Side-chain preferences of a nanobody against an ArsR-family regulator

The surface covered by the binder is largely helical. One part offers a glutamate and an arginine next to a short loop, and another presents a row of aliphatic side chains followed by a glutamine. This surface belongs to an ArsR-family DNA-binding transcriptional regulator from Cryobacterium, and the binder is a nanobody of 126 residues.

Target sequence: MHADAHGAVTYDIVYLLPAVDVVAELANPVRMKIILALRETEMSANHLADIVDGSPRIVARQLARPSAAGIVAERNHGLRVFYCLANEHVADLAINGVLQAQHAVPTEPDTRPSP

Starting nanobody: EVQLQASGGGLVQAGGSLRLSCAASGRTPGLFAMAWFRQAPGKEREFVTAINWLIGYTSYTDSVKGRFTISRDNAKNTVYLEMNSLKPEDTAVYYCATSDRPITVRSVSPGDYDYWGQGTQVTVSS

Residues are numbered sequentially along each chain, not by an antibody scheme. All structures and verdicts on binding here come from computation, and none from experiment.

At the outset, the binder's CDR1 rests on target I95, V98, L99 and Q102. CDR2 covers target A37, E40, T41, M43, H47 and I51, while CDR3 hydrogen-bonds to R39 and E40. Each round mutates the best design so far, called the reference, and is compared with it.

The first round makes V105->T in CDR3, and the variant scores above the starting design. Valine already lies against target E40 and forms a backbone hydrogen bond with it. Threonine keeps both interactions and adds a second hydrogen bond. It has nearly the shape of valine, so the gain plausibly comes from offering a hydroxyl to the glutamate without disturbing the fit. This variant becomes the reference.

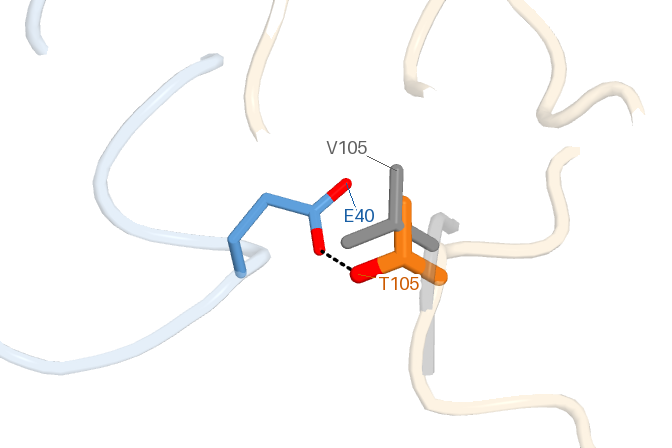
V105->T beside target E40, with the old side chain in gray, the new one in orange and target residues in blue. Throughout, dashed lines are the polar contacts of just the one model drawn; a bond that most other predictions lack is treated as absent in the text.

Round two combines L54->H + T104->V and scores far below the reference. In CDR2, L54 touches target L36, and in CDR3, T104 lies against target R39 and E40. The variant has no reliably predicted pose. A polar imidazole may be a poor partner for leucine, although this round alone cannot separate the two mutations.

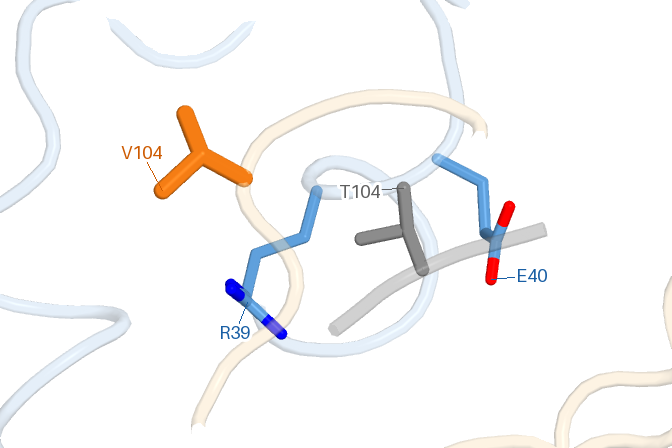
T104->V with target R39 and E40, overlaid on the reference pose.

Round three takes T104->V alone, which scores about level with the reference. Valine meets target R39 and E40 as threonine does, though binder R106 loses its hydrogen bond to the R39 backbone. The threonine hydroxyl thus seems dispensable, which points to L54->H as the likely liability in the previous round. The reference is unchanged.

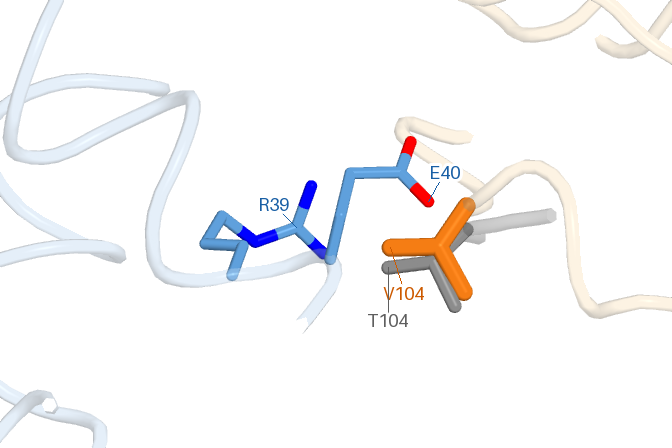
T104->V beside target R39 and E40.

With G30->D in CDR1, round four falls far below the reference. Glycine only grazes target Q102, and the aspartate variant cannot be placed with confidence. So slight a contact does not explain the drop, though a negative charge may be unwelcome near this mostly nonpolar helix face.

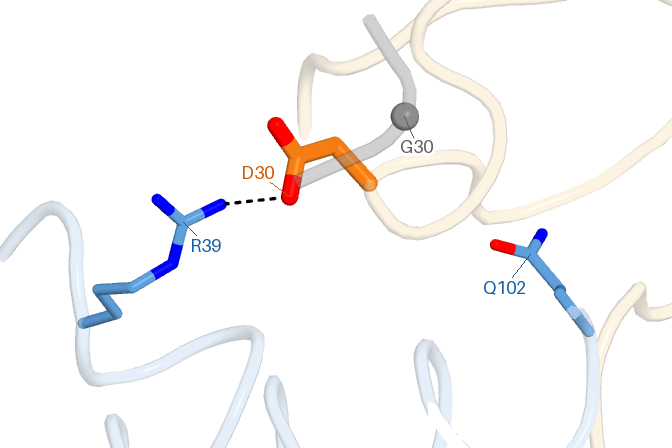
G30->D with target R39 and Q102.

Round five introduces R106->H in CDR3 and scores much the same as the reference. Arginine hydrogen-bonds to the backbone of both target R39 and E40. Histidine retains the bond to E40 and also leans against that residue, perhaps offsetting the bond it gives up. A long, positive side chain appears unnecessary here, but the mutation is not adopted.

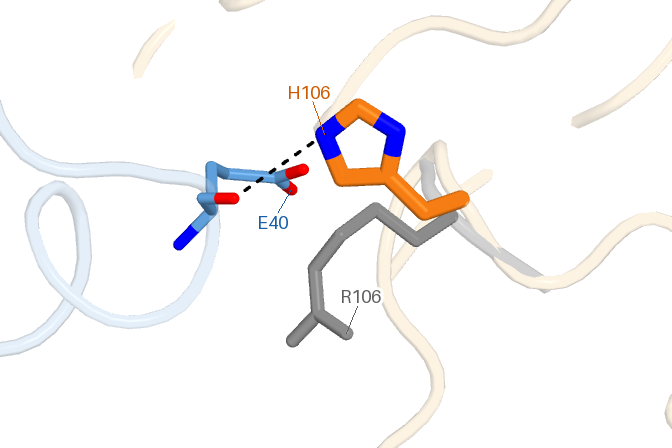
R106->H near target E40, with the earlier binder overlaid on the new pose.

In round six, I55->L in CDR2 scores below the reference. Isoleucine sits against target K33 and A37, whereas the leucine variant yields no dependable pose. The two side chains share size and hydrophobicity but branch at different carbons, which suggests that shape matters at this helix surface.

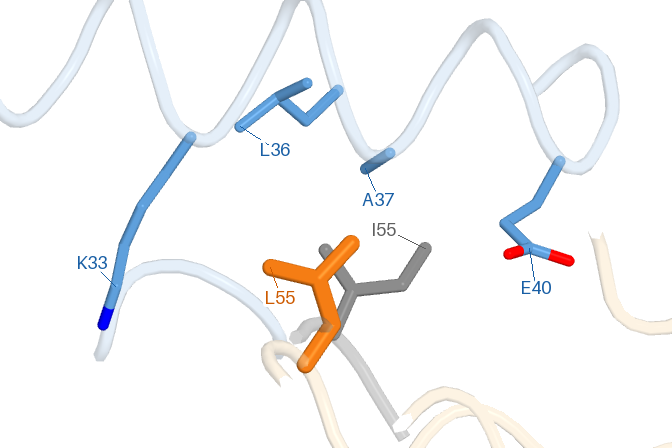
I55->L with target K33, L36, A37 and E40.

Round seven, P102->I in CDR3, also comes in below the reference. Proline touches target I95 and makes a backbone hydrogen bond to target R39. With isoleucine, the binder's placement becomes uncertain. The proline ring may hold the loop in a conformation that presents this bond, a role that hydrophobic bulk cannot fill.

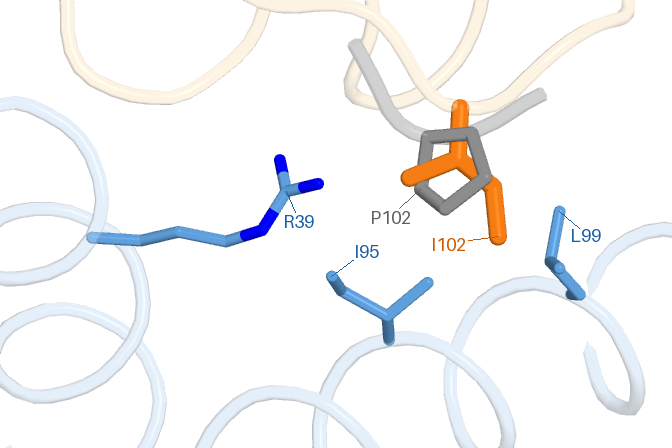
P102->I with target R39, I95 and L99.

Round eight pairs N52->F + Y57->K in CDR2, and the result is far below the reference. N52 hydrogen-bonds to target E40, while Y57 spreads across target E40, T41, M43 and H47. No trustworthy pose emerges for the variant. Phenylalanine cannot supply the side-chain hydrogen bond and lysine lacks the broad aromatic face, so either could be responsible.

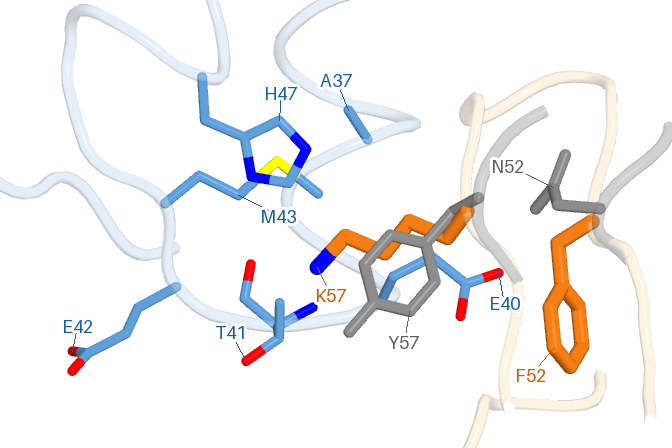
N52->F + Y57->K with target A37, E40, T41, E42, M43 and H47, overlaid on the reference pose.

L31->W + I55->D, in round nine, scores far below the reference as well. L31 of CDR1 lies on target I95 and V98, and I55 on target K33 and A37. The variant is not confidently positioned. Tryptophan may crowd the helix, and aspartate removes a nonpolar contact even with a lysine nearby, but their effects cannot be told apart.

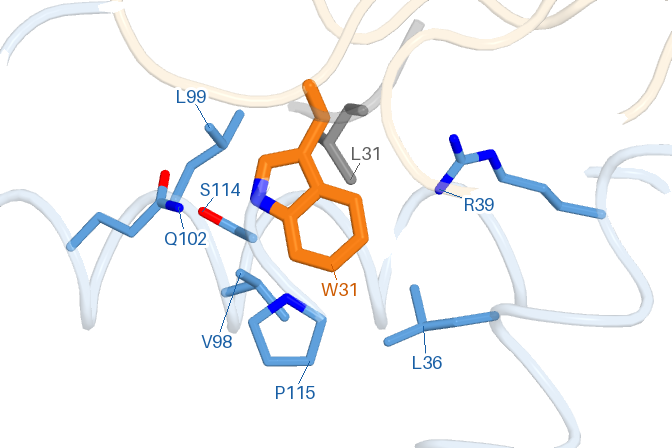
L31->W with target L36, R39, V98, L99, Q102, S114 and P115.

Round ten makes L54->P + T105->H and lands far below the reference. The mutations replace the leucine that touches target L36 and the threonine that forms two hydrogen bonds with target E40, leaving no credible pose. Proline could distort CDR2, and histidine could be too large for the threonine's place.

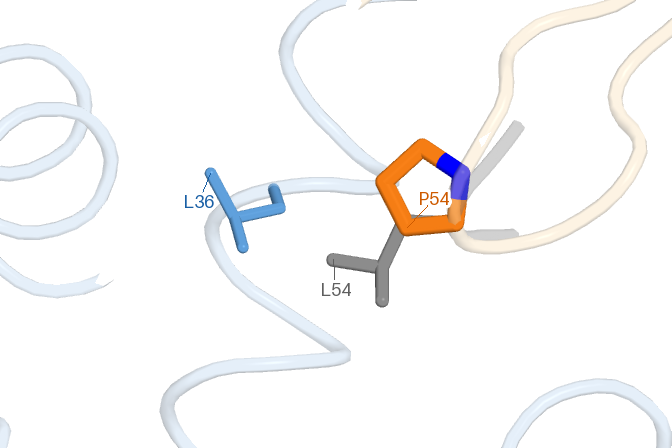
L54->P near target L36, overlaid on the reference pose.

In round eleven, T104->I + T105->N scores far below the reference. Both threonines contact target E40, with T104 also reaching R39, and the model cannot settle on a pose without them. Since valine is tolerated at 104, suspicion falls more on asparagine, which is polar but lacks threonine's branched shape. The extra bulk of isoleucine may also contribute.

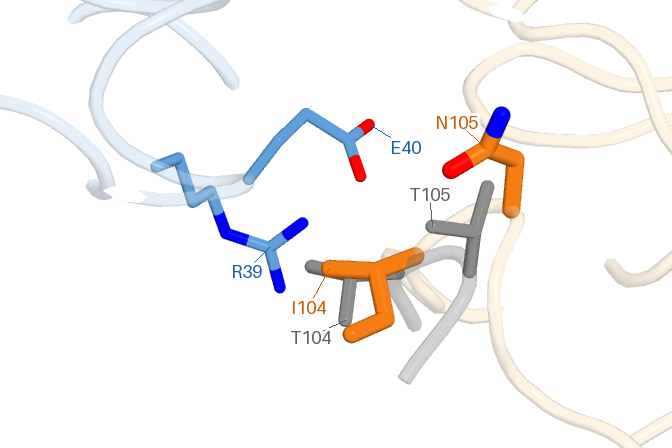
T104->I + T105->N with target R39 and E40.

Round twelve combines G30->L + T104->K, and this variant scores above the reference. Leucine, like glycine before it, only brushes target Q102. Lysine keeps the contact with target R39, gives up that with E40 and forms a salt bridge with target E88, while binder R106 loses its bond to the R39 backbone. A long, positive side chain reaching a carboxylate beyond threonine's range is an attractive explanation, although neither mutation is tested alone. Both enter the reference.

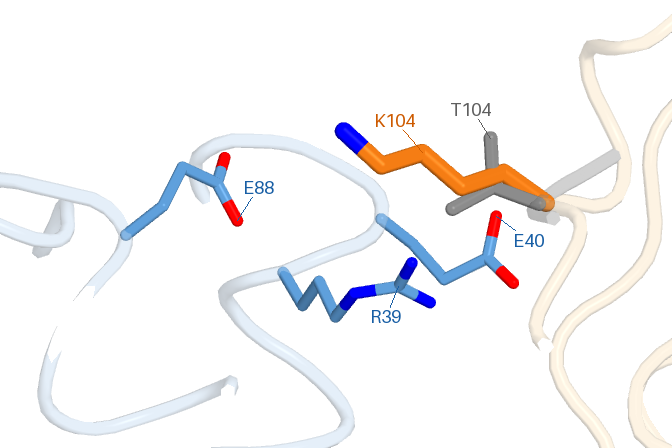
T104->K with target R39, E40 and E88.

Round thirteen makes L31->P + R106->N and scores above this new reference. By now L31 has no persistent contact with the target, whereas proline lies against target I95, V98 and L99. At 106, arginine skims target E40 and T41, and asparagine skims only E40. Elsewhere, binder R27 gains a hydrogen bond to the backbone of target Q102, while binder F32 leaves target L99 and binder P102 leaves target I95. The compact ring may seat CDR1 better on the helix, but the credit belongs to the pair, and both are carried forward.

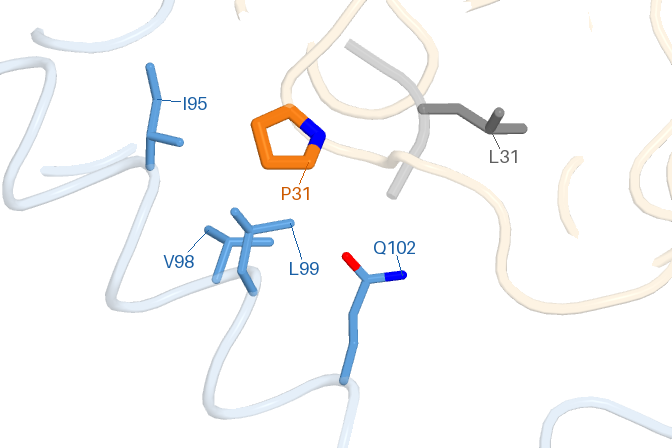
L31->P with target I95, V98, L99 and Q102, with the earlier binder overlaid on the new pose.

With R27->D + K104->W, round fourteen drops far below the reference. Aspartate in CDR1 loses arginine's bond to the target Q102 backbone and only grazes target T107. Tryptophan touches target R39, E40 and I95, but forfeits lysine's salt bridge with E88 and its hydrogen bond to the R39 backbone. Binder P102 also loses its bond to R39. The added nonpolar contact apparently cannot repay these polar losses.

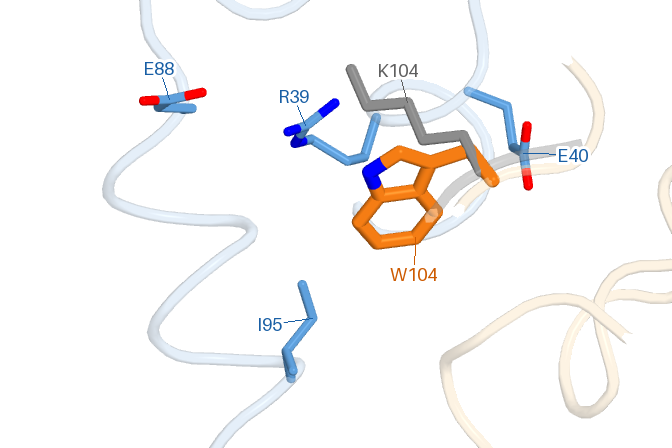
K104->W with target R39, E40, E88 and I95.

Round fifteen, P29->R + D114->T, scores below the reference. Neither original residue holds a lasting contact with the target. Arginine in CDR1 merely brushes target T107, and threonine in CDR3 remains out of contact. The larger changes are indirect: binder R27 and T28 lose their hydrogen bonds to target Q102, and target I95 trades binder P31 for binder P102. P29 may help to shape CDR1, though an effect of D114->T cannot be excluded.

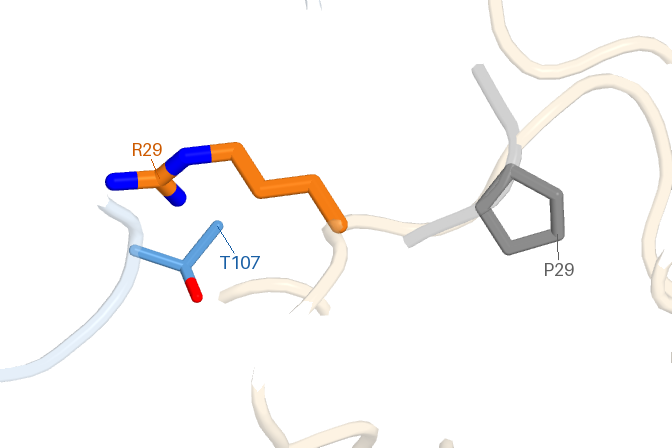
P29->R near target T107, with the earlier binder overlaid on the new pose.

In round sixteen, I55->P + Y57->N scores far below the reference. I55 now covers target K33, L36 and A37, and Y57 still spans target E40, T41, M43 and H47. The variant has no convincing pose. Both replacements are smaller, and together they probably remove much of the surface that CDR2 lays on the target.

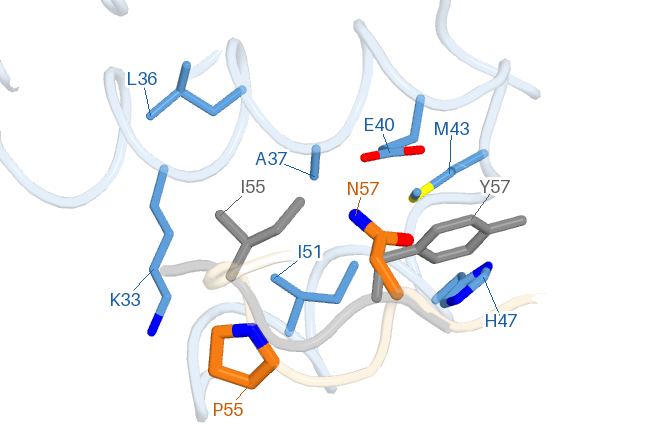
I55->P + Y57->N with target K33, L36, A37, E40, M43, H47 and I51, overlaid on the reference pose.

Round seventeen joins R27->S + I55->L and scores far below the reference. Serine loses the bond to the target Q102 backbone and finds no regular partner. Leucine touches the same target K33, L36 and A37 as isoleucine, yet the pose shifts. Binder T28 releases target Q102 and binder P31 leaves target I95 and L99, which are taken up by binder P102 and F32, respectively. As I55->L scores lower on its own in round six, the loss cannot be assigned to serine alone.

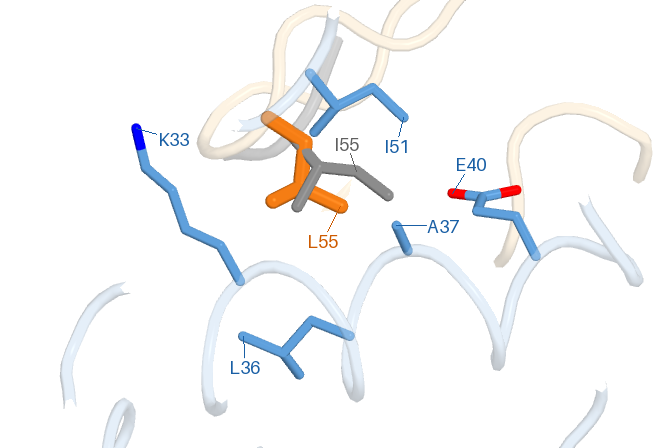
I55->L with target K33, L36, A37, E40 and I51.

The best design overall is that of round thirteen, carrying G30->L + L31->P + T104->K + V105->T + R106->N. It scores far above the starting nanobody, and its predicted interface is of moderate confidence.

Final nanobody: EVQLQASGGGLVQAGGSLRLSCAASGRTPLPFAMAWFRQAPGKEREFVTAINWLIGYTSYTDSVKGRFTISRDNAKNTVYLEMNSLKPEDTAVYYCATSDRPIKTNSVSPGDYDYWGQGTQVTVSS

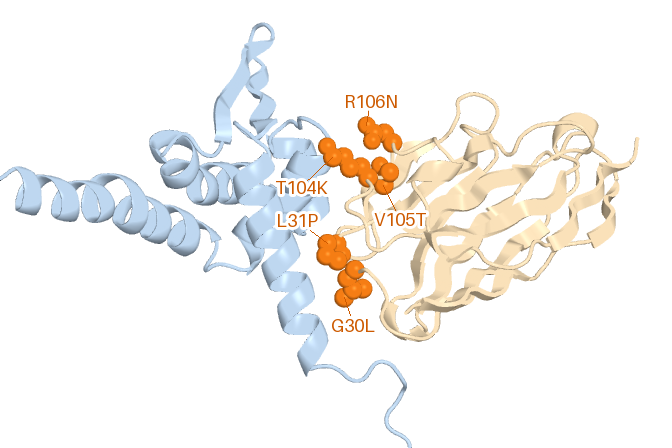
The final complex, with the target in pale blue, the binder in pale orange and side chains that differ from the start as orange spheres.

The predictions favor a binder that surrounds target E40 with hydrogen-bonding partners, namely asparagine at 52 and a small, branched threonine at 105, the only gain traced to a single mutation. Nearby, they favor proline at 102, whose backbone bonds to target R39, and lysine at 104, which reaches target E88. CDR2 fares best with leucine at 54, isoleucine at 55 against target K33, L36 and A37, and tyrosine at 57 across target E40, T41, M43 and H47. In CDR1, the preferred arrangement places proline at 31 on target I95, V98 and L99, with R27, T28 and L30 meeting target Q102. Position 106 appears comparatively permissive.

The same predictions argue against aspartate at 30, leucine at 55 and isoleucine at 102, each unfavorable alone. On the weaker evidence of paired mutations, they also discourage histidine at 54, tryptophan at 31 or 104, and replacing R27, P29, N52, Y57 or T105.